# Designing a minibinder for a phage tail assembly protein

The target was a phage tail assembly protein from Ralstonia pickettii, or possibly one domain of it. Its site consisted mainly of helices, with nonpolar side chains interspersed among polar and charged ones.

Target sequence: MAKILNLDKLSSNDERELNIGGNAYPVKPMSVEDFIETTLTAERLEGEKSIAKQIQATVKLIKRSVPTIDEQTLLQLSLEQLRAVTAFVRGEDPADIVEEREAGSGN

Starting minibinder, 82 residues: MKFLTEEEREKIERFVGKLLRQFENLISDSDDEEWKKRAKRRFKRGLEKVVRKVSDPGEMYFNLFMAYFEFILDYVIEALKQ

Folding the sequences together gives this model.
């Protein structure tokens, strides 16, 4: 008698979506391949001082998490927008991401 | 066995240490020693929060790296506003 493993019950249930310019881009659950690529990227960037190279490498990792987005769309974001994307793909609550950075200067 | 074996914990700690050294290297050109100390402290606390918050060891490295990059972007954005 066959035993059945249902992998669907083990999958992430955290469904997230980026909205840029009215287009929706789903965030994909982390795969083993994505884990491997993250560690290899960190190794490749060891000692790297170029911010441009850090951004380029990180955009490629973000695209692995959000595979339907074009890399160029990510590269056209402002730095603040790109920062928000990095917080979101790592699971930060959108409300926390867009909250007032400067909690009232008098409050 | 538990989710985080002693071996997995040690590997995560080494990765966190790598990210800390990378961040220190990137901000090392600043002459403001007090600012660098505060930036490193905030960064370390940010990574520690990720470690406490993420329960899946498989997602830990990705979330740590994204937090690292988020702090790099904060540094760049702040510098451009000077």
């Amino acid at each position: 008698m066959a035993k059945i493993l249902n992998l669907d019950k083990l999958s992430s249930n955290d469904e997230r979506e980026l909205n840029i310019g009215g287009n929706a881009y789903p965030v994909k659950p982390m795969s083993v391949e994505d884990f491997i690529e993250t560690t290899l990227t960190a190794e490749r960037l060891e000692g790297e001082k170029s911010i441009a190279k850090q951004i380029q490498a990180t955009v490629k990792l973000i695209k692995r998490s959000v595979p339907t987005i074009d890399e160029q769309t990510l590269l056209q974001l402002s730095l603040e927008q790109l920062r928000a994307v990095t917080a979101f793909v790592r699971g930060e609550d959108p409300a926390d991401i867009v909250e007032e950075r400067e909690a009232g200067s008098g409050n | 066995m538990k989710f985080l074996t002693e071996e997995e914990r040690e590997k995560i700690e080494r990765f966190v240490g790598k990210l800390l050294r990378q961040f220190e290297n990137l901000i090392s050109d600043s002459d403001d020693e007090e600012w660098k100390k505060r930036a490193k402290r905030r960064f370390k606390r940010g990574l520690e929060k990720v470690v406490r918050k993420v329960s899946d060891p498989g997602e830990m490295y990705f979330n740590l790296f994204m937090a690292y990059f988020e702090f790099i972007l904060d540094y760049v954005i702040e510098a451009l506003k000077q």

The binder engaged the site chiefly through helix 3. All structures and binding effects here were computed, not measured. Each candidate added binder mutations to the reference, the best design up to that point.

## Candidate 1

N25->L altered a helix 1 contact with target K49. In helix 3, A67->V changed a neighbor of target R90, and F69->L removed a ring touching target Q54, I55, T58, L82 and T86. Predicted binding was essentially unchanged, and the reference stayed. L69 kept only target T58, while L25 added target G47, perhaps compensating.

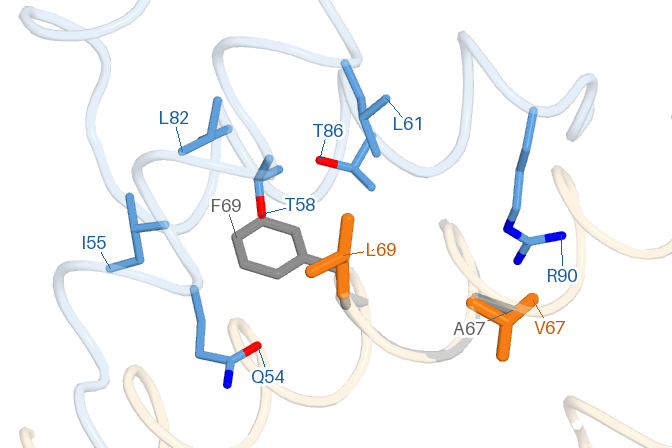
F69->L and A67->V (old side chains gray, new orange), with target Q54, T58 and R90 in blue. The close-ups each come from a single predicted structure, whose polar contacts are dashed; the discussion ignores those that don't recur across predictions.

## Candidate 2

F65->Q replaced a helix 3 ring contacting target T38, A42, L45, T58 and L61, and A67->G removed the methyl against target R90. Predicted affinity hardly moved, so neither was kept. Q65 retained target T38 and L61, suggesting that the ring was dispensable.

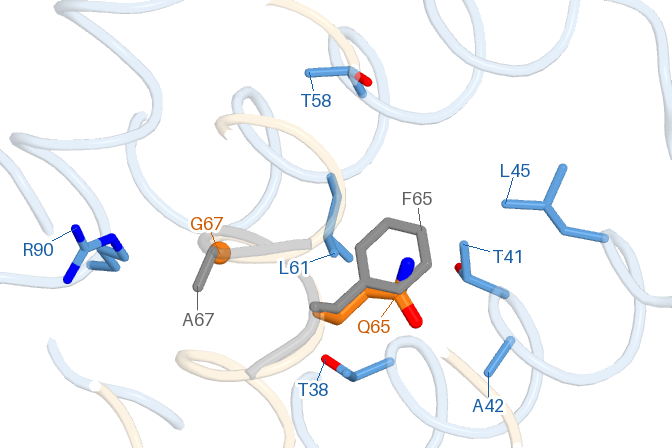
F65->Q and A67->G beside target T38, L61 and R90.

## Candidate 3

A67->V, beside target R90, accompanied F62->K in helix 3, where phenylalanine met target M30, S65 and V89. Predicted affinity fell. K62 kept only target M30, and its charge probably suited this largely nonpolar patch poorly.

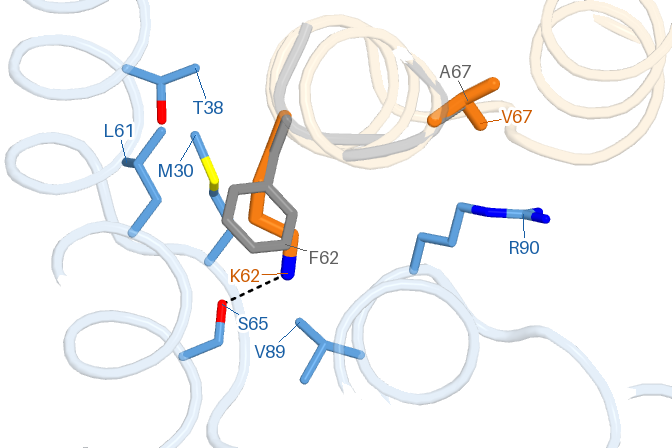
F62->K and A67->V with target M30, S65, V89 and R90.

## Candidate 4

E13->R in helix 1 and K49->R in helix 2 changed residues without stable target contacts, while F65->L replaced the ring between target T38 and L61. Predicted binding was improved, and this became the reference. L65 touched target T38, T41 and L61. R13 found no partner and R49 approached the like-charged target R90, making leucine's fit a plausible but unproven cause.

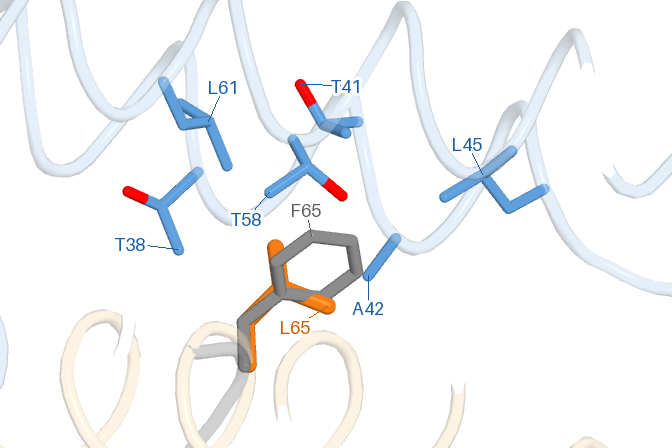
F65->L among target T38, T41 and L61.

## Candidate 5

In helix 1, F15->W enlarged a ring against target A42, and Q22->D changed a residue grazing target L45, E46 and G47. With predicted binding about the same, the reference stood. W15 still met target A42 and D22 remained peripheral, which may explain the tolerance.

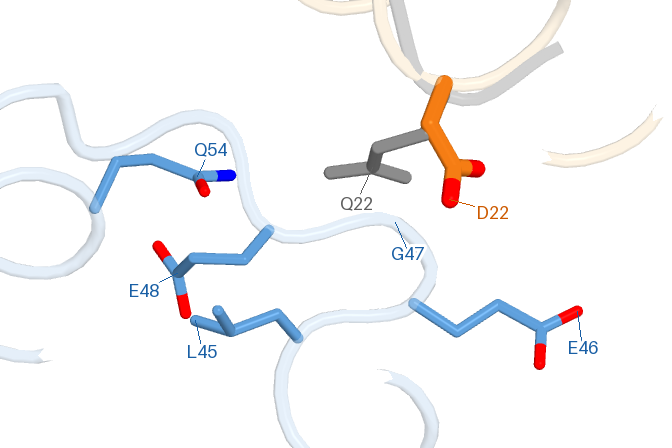
Q22->D near target L45, E46 and G47.

## Candidate 6

K53->E reversed a helix 2 charge paired with target E92, and F69->L replaced a ring now against target L45, A57 and T58. Predicted binding was reduced. L69 met target Q54 and T58, but E53 had no steady partner, and binder D29 lost target K49. Those broken salt bridges may have outweighed new ones elsewhere.

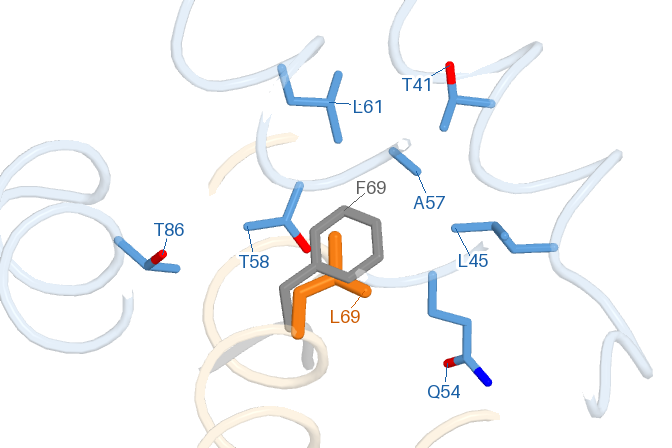
F69->L with target L45, Q54, A57 and T58.

## Candidate 7

L26->M changed a helix 1 residue against target K49, I51 and Q54, while E59->Q neutralized a helix 3 residue brushing target M30. Predicted affinity rose, and both were carried forward. Each kept the same neighbors, so the contacts did not explain the gain.

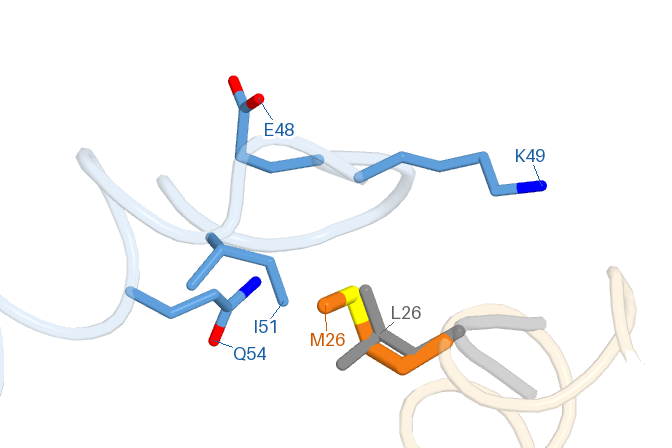
L26->M beside target K49, I51 and Q54.

## Candidate 8

Q59->G and L80->I altered opposite ends of helix 3, which lightly touched target M30 and L79, respectively. Predicted affinity fell sharply, and the binder could not be placed reliably. Glycine and beta-branched isoleucine may have weakened the helix.

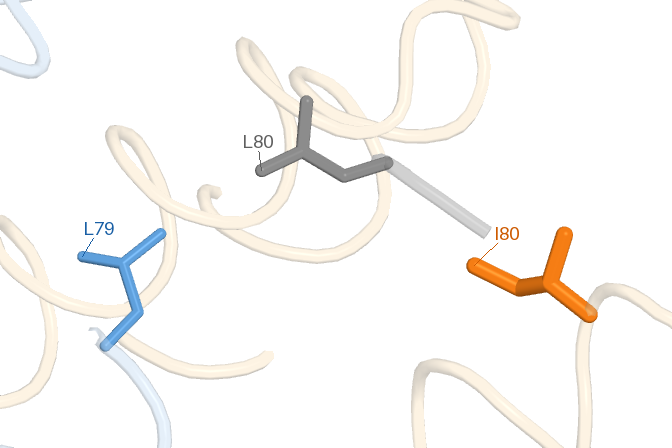
L80->I near target L79, with the variant overlaid on the reference pose.

## Candidate 9

Q22->M removed an amide now hydrogen-bonded to the target backbone at L45, G47 and E48. M66->D replaced a helix 3 residue against target L61, I62, T86 and R90. Predicted affinity stayed level, and neither was adopted. M22 rested against target L45 and E46, while D66 formed a salt bridge with target R90, possibly offsetting lost contacts.

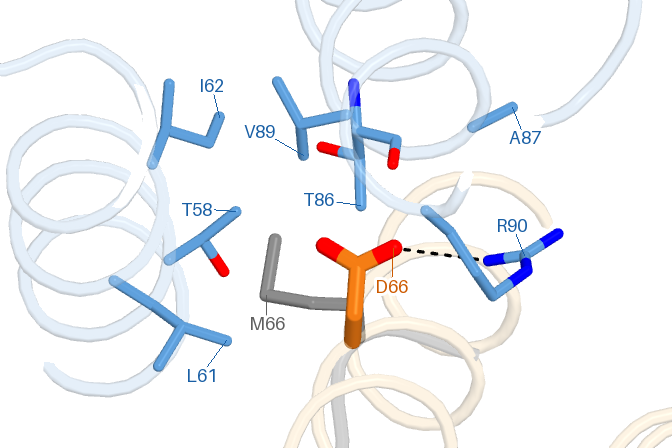
M66->D among target L61, I62, T86 and R90.

## Candidate 10

N25->L, beside target K49, was paired with F69->L, against target L45, A57 and T58. Predicted binding was improved, giving a new reference. L25 added target G47, L69 met target Q54 and T58, and nearby binder F62, L65 and I72 gained packing. The pair had been neutral alongside A67->V in candidate 1, so its value apparently depended on the surrounding sequence.

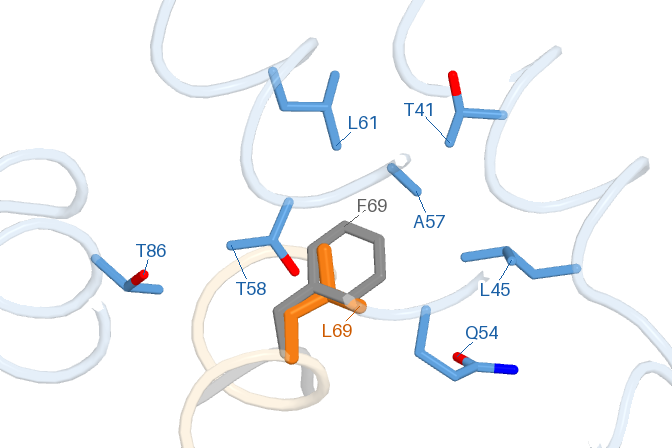
F69->L beside target L45, Q54 and T58.

## Candidate 11

In helix 3, G58->I added bulk where glycine skimmed target M30 and F35, and L65->T shortened a contact with target T38, T41, A42 and L61. No clear change in predicted binding followed, and the reference remained. I58 covered target M30, S31, V32 and F35, perhaps balancing T65's retreat to target T38 alone.

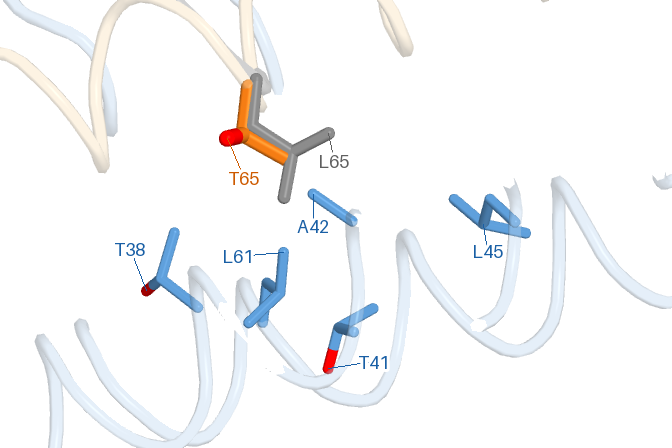
L65->T with target T38, T41, A42 and L61.

## Candidate 12

Also in helix 3, Y61->F trimmed a residue against target F35, and D74->S removed a salt bridge to target R83. Predicted affinity held steady, and neither was retained. F61 preserved the ring contact while S74 made only glancing ones, suggesting that neither hydroxyl nor bridge was essential.

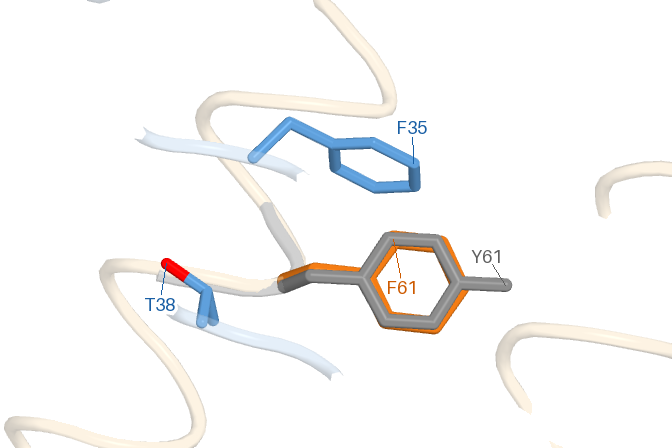
Y61->F beside target F35 and T38.

## Candidate 13

K18->L changed a helix 1 residue grazing target E46, and R49->E reversed a charge lacking a steady partner. Predicted binding was effectively unchanged, as was the reference. L18 leaned on target E46 and E49 stayed unengaged, so both positions seemed peripheral.

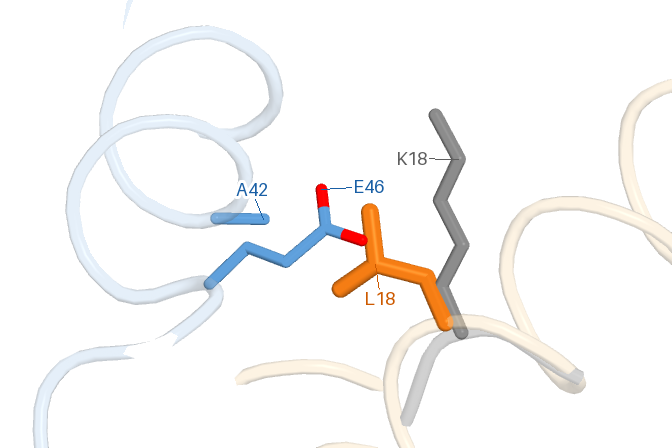
K18->L near target A42 and E46.

## Candidate 14

K18->Y, near target E46, came with D29->K, at the loop residue paired with target K49, and E70->D, at the helix 3 glutamate bridging target R83 and R90. Predicted binding was greatly reduced. The binder shifted, K29 disengaged and Q22 lost its hydrogen bonds. D70 kept both bridges but lost packing with target T86 and A87. Charge reversal and shorter reach may both have contributed.

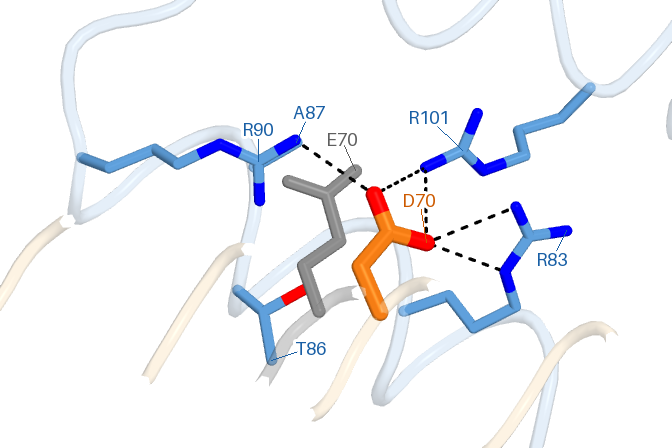
E70->D among target R83, T86, A87, R90 and R101.

## Candidate 15

Q22->N shortened the amide bonded to the target backbone. In helix 3, M66->F changed a contact with target L61, T86 and R90, and V76->K one with target I51. Predicted affinity fell steeply. N22 lost its bond to target E48, F66 added target I62 and V89, and K76 lay against target I51 and L79. Crowding by the ring, or charge beside nonpolar residues, could have been responsible.

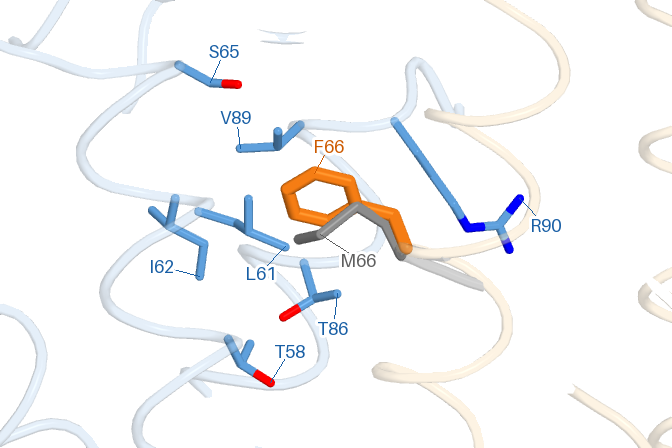
M66->F among target L61, I62, V89 and R90.

## Candidate 16

K18->S, near target E46, and A67->V, against target R90, joined Y68->K, at a helix 3 ring that touched and hydrogen-bonded target Q54. The result was reduced predicted binding. S18 bonded to target E46 and K68 to target Q54, but the ring's packing and binder Q22's bonds to the target backbone vanished, probably costing more.

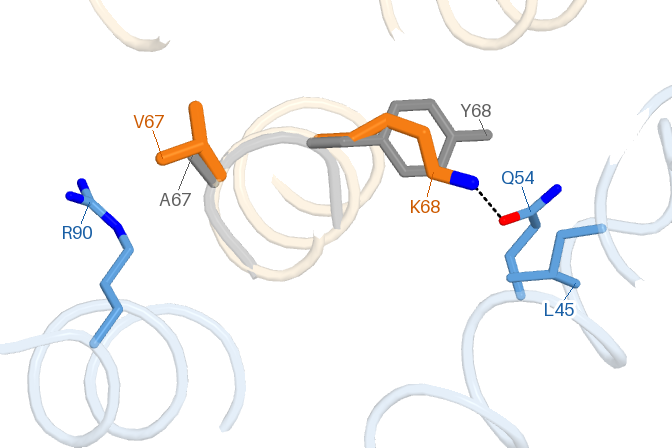
Y68->K and A67->V with target L45, Q54 and R90.

## Candidate 17

K18->H, D29->Y and I72->Y put rings at positions that respectively brushed target E46, paired with target K49 and, from helix 3, touched target Q54. A large fall in predicted affinity followed. H18 met target E46, Y29 traded its salt bridge for a hydrogen bond, and Y72 added target I51. Binder M26 and L69 lost target Q54, suggesting crowding.

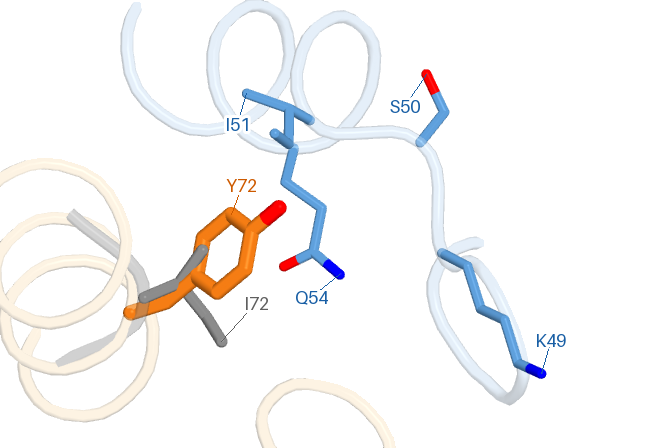
I72->Y beside target I51 and Q54.

## Candidate 18

Q22->R replaced the amide bonded to the target backbone, L65->N the leucine against target T38, T41, A42 and L61, and L69->V the leucine against target Q54 and T58. Predicted binding was strongly reduced. R22 merely rested on target L45, N65 scarcely made contact, and V69 kept only target T58. Losing hydrogen bonds and packing together was the likely cause.

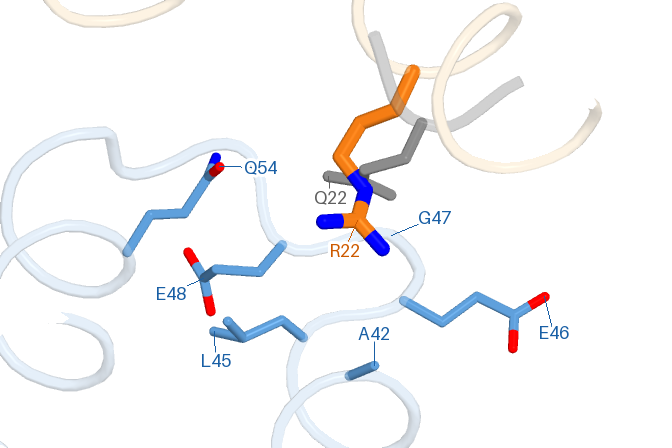
Q22->R near target L45, G47 and E48.

## What the target wants from a binder

Candidate 10 was the best overall, carrying E13->R, N25->L, L26->M, K49->R, E59->Q, F65->L and F69->L. Its interface was confidently modelled, and its predicted binding was greatly improved over the start.

Final sequence: MKFLTEEEREKIRRFVGKLLRQFELMISDSDDEEWKKRAKRRFKRGLERVVRKVSDPGQMYFNLLMAYLEFILDYVIEALKQ

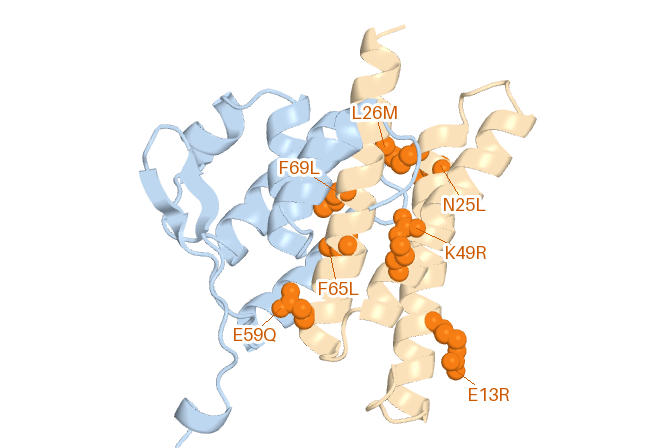
The final complex, with the target pale blue, the binder pale orange and mutated side chains as orange spheres.

The predictions favored a largely nonpolar helix 3 face built from binder F62, L65, M66, Y68, L69, I72, L73 and V76, with E70 reaching target R83 and R90. Leucine served at 65 and 69, although no mutation was tested alone. At the target loop around K49, they favored binder Q22 for hydrogen bonds to the backbone, L25 and M26 for packing, and acidic D29 for a salt bridge.

Predicted affinity fell in combinations that put lysine at binder positions 62, 68 or 76, added rings at 66 or 72, removed the acid at 29, reversed the charge at 53, shortened 70, or paired G59 with I80. Polar residues at 65 or 66 were sometimes tolerated, but the predictions disfavored giving up helix packing and loop hydrogen bonds at once.